Q: The target is a bacterial DUF4911 domain-containing protein: MDTISLLIQIPPQEIAYLSFVLESYEGVAVSRTVDPHKGLVELMVSPHLREEIDAILKDLTREFTVQEVTPAATG

The starting antibody Fv, with heavy (HC) and light (LC) chains each numbered sequentially, is: VH: EVQLVQSGAEVKKPGASVKVSCKASGYTYDVSRVHWVRQAPGQGLEWIGGIKPAFQTPVYRRKFQGRVTMTADTSTSTVYMELSSLRSEDTAVYYCARRPFGSDTVVWGQGTLVTVSS VL: DVQVTQSPSSLSASVGDRVTITCRSSQSTDNPNIPIYLSWYLHKPGKAPQLLIYEASNRASGVPDRFSGSGSGTDFTLTISSLQPEDFATYYCMQEQLDRWTFGQGTKVEIK

Co-folded model of the target and the binder:
């Protein structure tokens, strides 16, 4: 398995836009909605594309809040 | 190459409306927000609002709320800004602009002169 | 609403001069939960605005290295290290936050 999981929280109304953006960057990440009411989305990213996904997420912060979430790792 | 081409100059009377178009050419235009900015004679640049074309979701500066409407026609790659109840102080050059996603460049239209006079 | 104030409103300078323009925002760019981006633009009559500096200090593609930006928090500076004839223009700072743009009032640079 050669992908990393990146969990983010965004405004729920922006989930469709995020998916649209990711589709425009063919192959950069696959997204899965974890909790649609909280706007929790998992991105599955090839490790060598991490810098590209980080740049996309940074551009999205001009439009809405994007918070990387650490799943229970501190537990 | 992304270009934004705007409609031509308009002359309007007070109380009328004007609708300015902004047509994108080239790469995927509907991924990022299109912004509208104006400059009246002797004044600075003033942001009016912006719209995500594929989702028809506008945001307006409070000053223009109620007088401005932004729309998009994705089939023609065109966004529109309509300003109603025109006054003489609405005389300005109106610009559309966008940042292509993943770019450090902002693309601007050529500007549209709107003149409001009796 | 966010307020963005530039200083000076205008200045006259000779070719070769070092020019400094400042920008002050009513809202800090240091908030880690709400990203705020500060940019500088050049605008000449009859032409579209041109992005010079993004994120306070990064030159946009194709912008000469005589243009530099600095600052953080509420105070920002655009510096032109050696003014050229083509730099006669009005310069704007612009604060971008959550899909909204706020321009400063502008600084007109006139070349003698």
């Amino acid at each position: 398995m050669d992908t990393i999981s990146l969990l983010i929280q965004i405004p729920p109304q922006e989930i469709a836009y995020l998916s649209f953006v990711l589709e425009s960057y063919e192959g950069v990440a696959v997204s899965r909605t974890v909790d649609p009411h909280k706007g929790l989305v998992e991105l599955m990213v090839s490790p060598h594309l991490r810098e590209e996904i980080d740049a996309i997420l940074k551009d999205l912060t001009r439009e809405f809040t994007v918070q990387e979430v650490t799943p229970a790792a501190t537990g | 190459e992304v270009q934004l081409v705007q409609s031509g100059a308009e002359v309007k009377k007070p109380g009328a409306s004007v609708k300015v178009s902004c047509k994108a050419s080239g790469y995927t235009y509907d991924v990022s927000r299109v912004h509208w900015v104006r400059q009246a004679p002797g004044q600075g640049l003033e942001w009016i609002g912006g719209i995500k074309p594929a989702f028809q979701t506008p945001v307006y500066r409070r000053k223009f709320q109620g007088r401005v409407t932004m729309t998009a026609d994705t089939s023609t790659s065109t966004v529109y800004m309509e300003l109603s109840s025109l006054r003489s102080e609405d005389t300005a050059v109106y610009y559309c602009a966008r940042r292509p996603f993943g770019s450090d460049t902002v693309v601007w239209g050529q500007g549209t002169l709107v003149t409001v006079s009796s | 609403d966010v307020q963005v104030t530039q200083s000076p409103s205008s200045l006259s300078a000779s070719v070769g001069d070092r020019v400094t323009i400042t920008c002050r925002s009513s809202q800090s760019t240091d908030n880690p939960n709400i990203p705020i981006y500060l940019s500088w633009y050049l605008h000449k009559p009859g032409k579209a605005p041109q992005l010079l500096i993004y994120e306070a200090s990064n030159r946009a593609s194709g912008v000469p290295d005589r243009f530099s930006g600095s600052g953080s928090g509420t105070d920002f500076t655009l510096t032109i290290s050696s003014l050229q004839p083509e730099d006669f223009a009005t310069y704007y700072c612009m604060q971008e936050q959550l899909d909204r743009w706020t321009f400063g009032q502008g600084t007109k640079v006139e070349i003698k």

A: The structures and binding outcomes here are all predictions, with no measurements behind them.

Q: If the LC E96R variant were made, would it lose grip on the target?

A: Yes, its predicted grip would loosen. LC E96, in CDR-L3, forms a salt bridge with target R62, so an arginine probably turns attraction into repulsion. The variant cannot be placed reliably, leaving its contacts unknown. The start remains the parent sequence, on which the next variant is built.

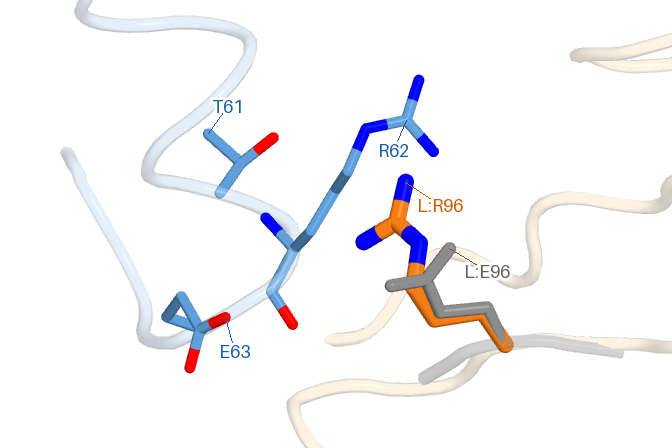
LC E96R laid onto the parent's pose near target T61, R62 and E63, with the old side chain gray, the new one orange and target residues blue. The close-ups each come from a single predicted structure, whose polar contacts are dashed; a bond that most other predictions lack is treated as absent in the text.

Q: Assume HC G102L is introduced. Is binding predicted to drop?

A: No, it's predicted to rise. This CDR-H3 glycine offers only a backbone hydrogen bond to target D59. Leucine keeps it and settles against target Y25, A55, I56 and D59. Covering that largely hydrophobic patch apparently outweighs the loss of HC F101's backbone bond to target Y25. This becomes the parent sequence.

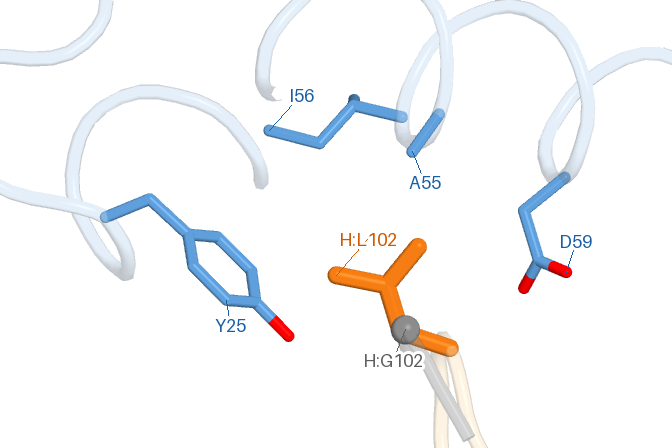
HC G102L with target Y25, A55, I56 and D59.

Q: How does HC F101I change affinity?

A: It probably lowers it, by prediction. The CDR-H3 phenylalanine spans target V21, Y25, I56, D59 and L60. Isoleucine regains the backbone bond to Y25 but misses I56 and L60, suggesting that the ring's reach matters more.

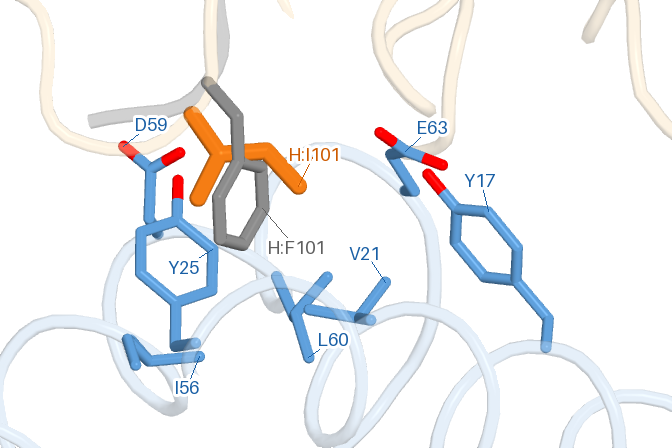
HC F101I with target V21, Y25, I56, D59 and L60.

Q: What's the binding outcome of HC K52Y?

A: A large predicted reduction. This CDR-H2 lysine rests on target Y17 and forms salt bridges with target E14 and E63. Tyrosine still meets Y17 and hydrogen-bonds to E63, but loses both bridges. The two acids seem to call for a positive charge.

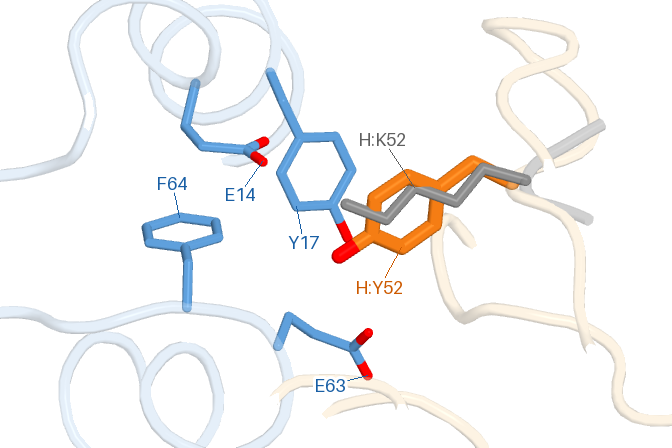
HC K52Y with target E14, Y17 and E63.

Q: Does binding survive HC L102H intact?

A: No, it is expected to weaken. Histidine keeps the backbone bond to target D59 and touches target E52 and A55, but gives up Y25 and I56. HC F101 also loses target I56. A polar ring seems a poorer match for this patch than leucine.

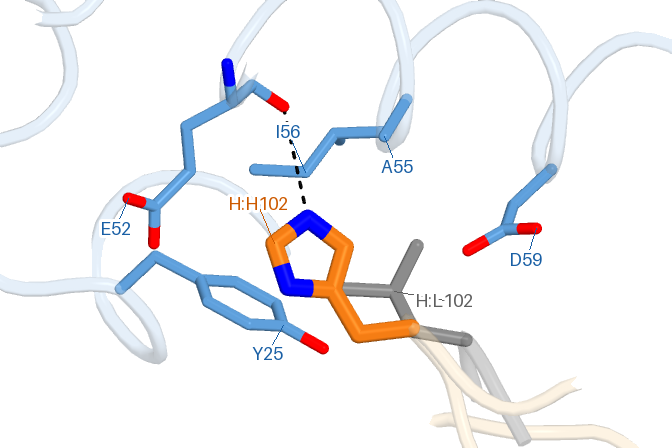
HC L102H with target Y25, E52, A55, I56 and D59.

Q: Can a variant with HC K52R, HC R99H and LC Q97W out-bind the parent sequence?

A: Yes, it is predicted to, and all three mutations carry forward. HC R52 preserves the bridges to target E14 and E63. In CDR-H3, HC H99 stays against target R62, removing a close pairing of positive charges but also a salt bridge to target D59. LC position 97 only grazes R62, before and after.

Elsewhere, HC R33 gains a bridge to target E63, and LC N33 and P35 reach target Q67 and K58, respectively, while LC E55 loses its bridge to R62. No single mutation can be given the credit.

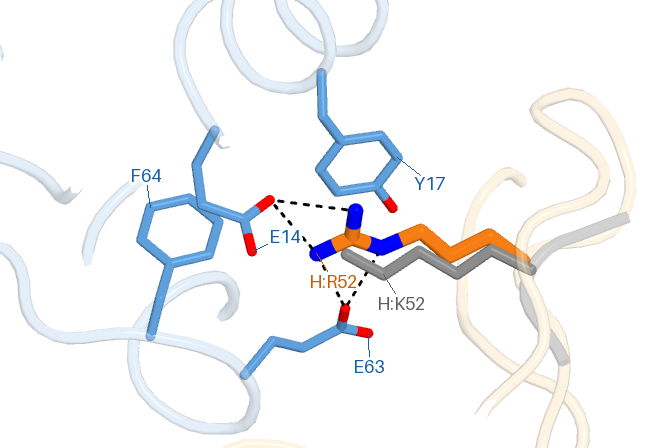
HC K52R with target E14, Y17 and E63.

Q: Would an LC Y37D variant lose grip on the target?

A: Yes, its modelled grip would loosen. The CDR-L1 tyrosine hydrogen-bonds to target T61 and the backbone of K58, and lies against T61 and R62. Aspartate hardly reaches R62, so it is probably too short for its charge to compensate.

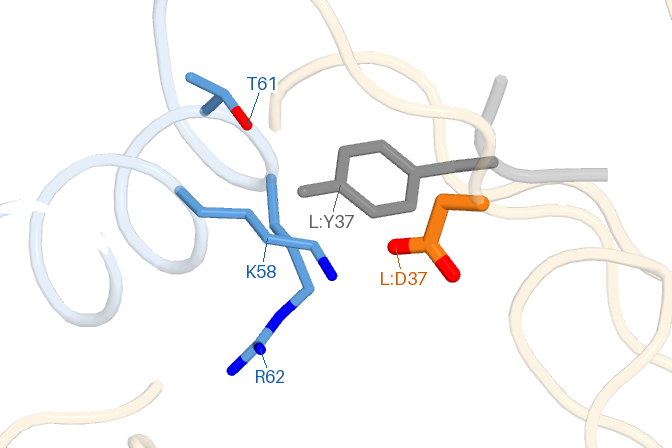
LC Y37D with target K58, T61 and R62.

Q: Suppose HC V31I is introduced. Is binding predicted to drop?

A: No, it's predicted to stay level. At this CDR-H1 position, both residues contact target F20, V21 and Y25 and bond through their backbone to target Y17. The extra carbon finds no new partner, and valine stays.

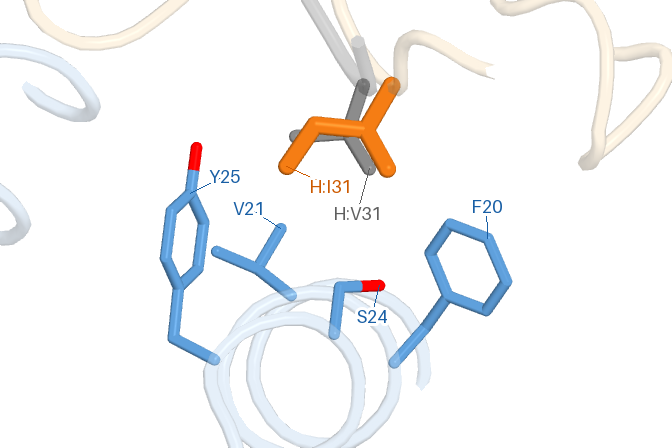
HC V31I with target F20, V21, S24 and Y25.

Q: How do HC V31N, HC H99R and LC D99S together change affinity?

A: They leave predicted affinity about unchanged. HC N31 trades contact with target V21 and Y25 for a hydrogen bond to target S24. HC R99 puts positive charge beside target R62 again, while LC S99 adds hydrogen bonds to target E63 and LC E55 recovers its bridge to R62. Gains and losses may cancel, and the parent sequence stands.

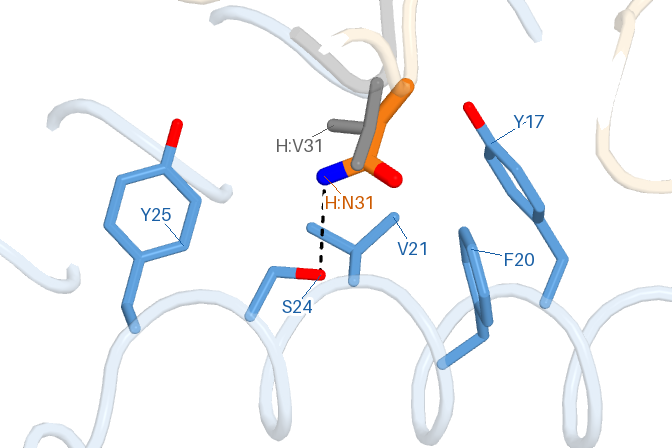
HC V31N with target Y17, F20, V21, S24 and Y25.

Q: What's the outcome of combining HC Y29T, HC A54M and HC F55L?

A: No meaningful shift in computed binding. HC Y29, in CDR-H1, only brushes target F20 and S24, and threonine makes no lasting contact. In CDR-H2, HC M54 meets target F20 as alanine does, while HC L55 keeps target Y17 and F20 but loses A16. This area seems to tolerate other hydrophobic side chains, at least in combination. None is kept.

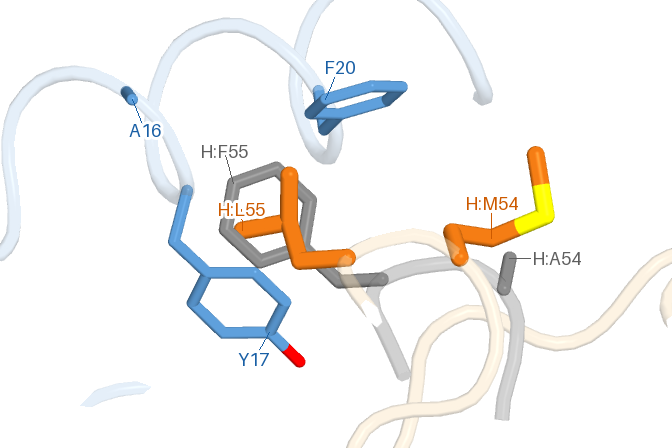
HC F55L and HC A54M with target A16, Y17 and F20.

Q: Does binding survive LC L98A intact?

A: No, it is predicted to weaken sharply. The CDR-L3 leucine leans on target F64 and shares a backbone hydrogen bond with target R62. Alanine loses both and merely skims R62 and E63. Leucine's bulk may both cover the aromatic ring and hold the loop in place.

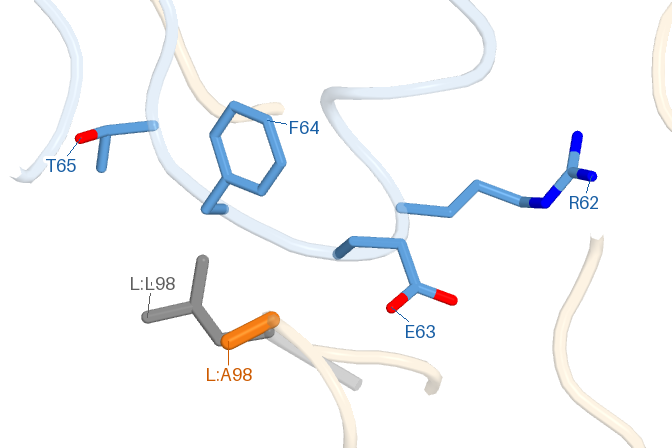
LC L98A with target R62, E63 and F64.

Q: Can the LC D99A variant out-bind the parent sequence?

A: Yes, the prediction is that it can, and it becomes the parent sequence. Both residues touch target E63 and form a backbone-to-backbone bond with target R62, so the contacts don't explain the gain. Removing an acid near E63 might help, but that is conjecture.

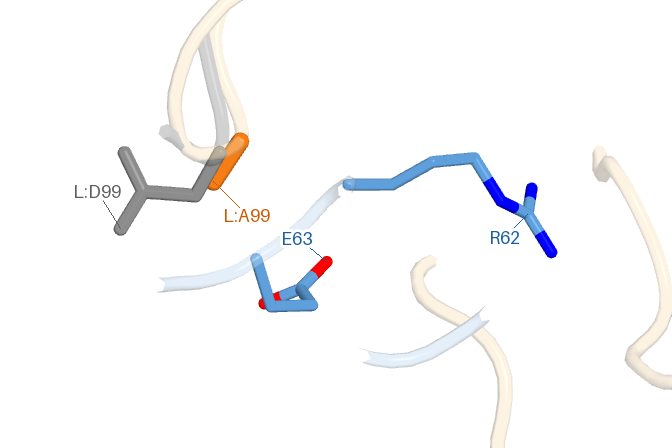
LC D99A with target R62 and E63.

Q: If LC E55Q were made, would the antibody lose grip?

A: Yes, its grip is expected to loosen. The CDR-L2 glutamate forms a salt bridge with target K58, which glutamine scarcely contacts. Since the two side chains are similar in size, charge is the likely difference.

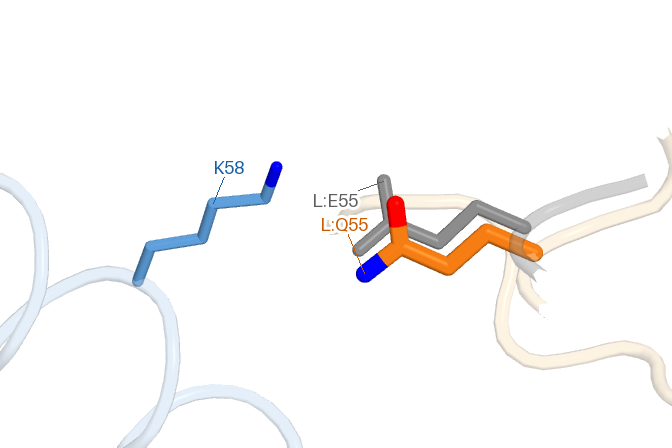
LC E55Q with target K58.

Q: Assume HC F55L, HC H99D and LC L98D are introduced. Is binding predicted to drop?

A: Yes, it's predicted to drop steeply. HC L55 keeps target Y17 but loses A16 and F20. HC D99 exchanges histidine's hydrogen bonds and packing with target R62 for a salt bridge, and LC D98 lets go of target F64. The LC L98A result makes that last loss a plausible cause, though this variant doesn't isolate it.

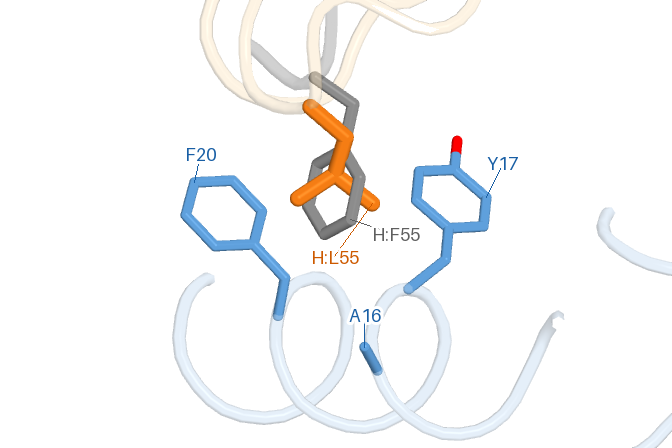
HC F55L with target A16, Y17 and F20.

Q: How do HC F101S, HC L102R and LC Y37S change affinity?

A: They greatly lower predicted affinity, and the antibody sits in a different pose. HC F101 and L102 cover the hydrophobic surface around target Y25, while LC Y37 holds target K58, T61 and R62. Of their replacements, HC S101 just grazes target E26 and the others have no stable partner. Losing three anchors at once probably undoes the original arrangement.

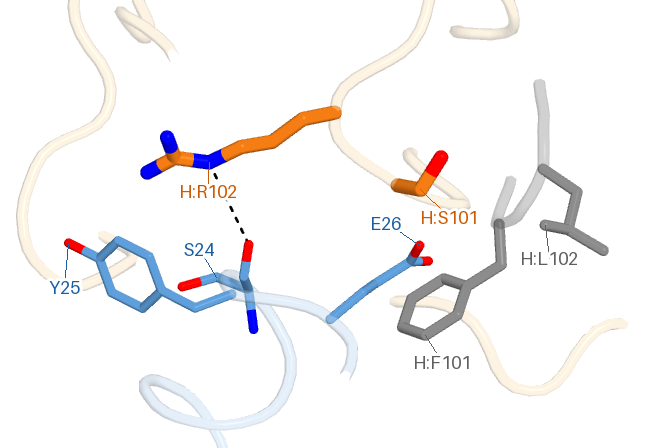
HC F101S and HC L102R near target S24, Y25 and E26, with the parent laid onto the new pose.

Q: What's the binding outcome of HC R52G?

A: A large reduction in predicted binding. Glycine has no side chain to bridge target E14 and E63 or rest on Y17. No reliable pose emerges, but the result agrees with HC K52Y in suggesting that positive charge matters here.

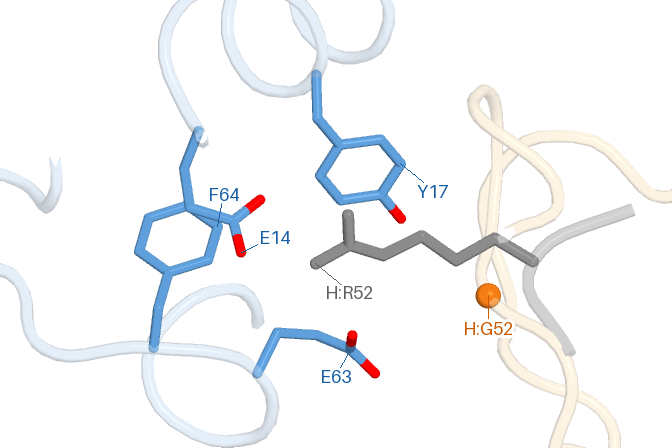
HC R52G laid onto the parent's pose near target E14, Y17 and E63.

Q: Which variant ranks best overall?

A: The one carrying HC K52R, R99H and G102L with LC Q97W and D99A. It is predicted to bind far better than the start, and its interface is modelled with confidence.

Its sequence is: VH: EVQLVQSGAEVKKPGASVKVSCKASGYTYDVSRVHWVRQAPGQGLEWIGGIRPAFQTPVYRRKFQGRVTMTADTSTSTVYMELSSLRSEDTAVYYCARHPFLSDTVVWGQGTLVTVSS VL: DVQVTQSPSSLSASVGDRVTITCRSSQSTDNPNIPIYLSWYLHKPGKAPQLLIYEASNRASGVPDRFSGSGSGTDFTLTISSLQPEDFATYYCMQEWLARWTFGQGTKVEIK

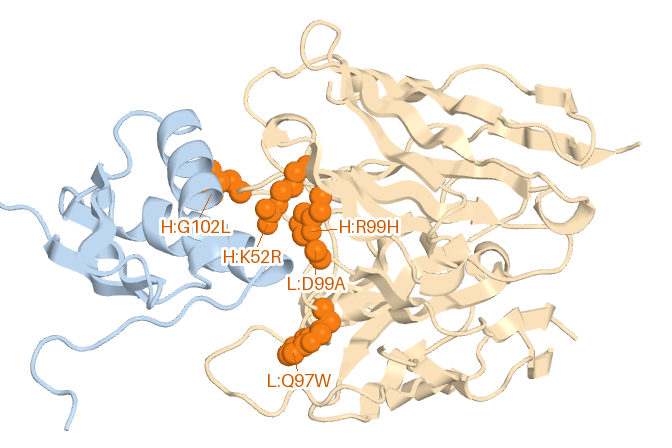
The whole final complex, with the target pale blue, the binder pale orange and side chains that differ from the start as orange spheres.

Q: What does this target want from a binder?

A: The predictions favor substantial hydrophobic side chains at three positions: HC F101 over target V21, Y25 and L60, HC L102 over target Y25, A55 and I56, and LC L98 against target F64. They also favor LC Y37, which combines packing and hydrogen bonds along target K58, T61 and R62.

Around these, they favor complementary charges: a positive residue at HC 52 for target E14 and E63, an acid at LC 55 for target K58, and glutamate over arginine at LC 96 beside target R62. Alanine is preferred to aspartate at LC 99, while HC H99 and LC W97 have support only as part of a group. HC 31, 54 and 55, around target Y17 and F20, appear more forgiving.

The changes to avoid, on these predictions, are shrinking the hydrophobic anchors, making them polar, and removing or reversing the charges that face target E14, K58, R62 and E63 with the opposite sign.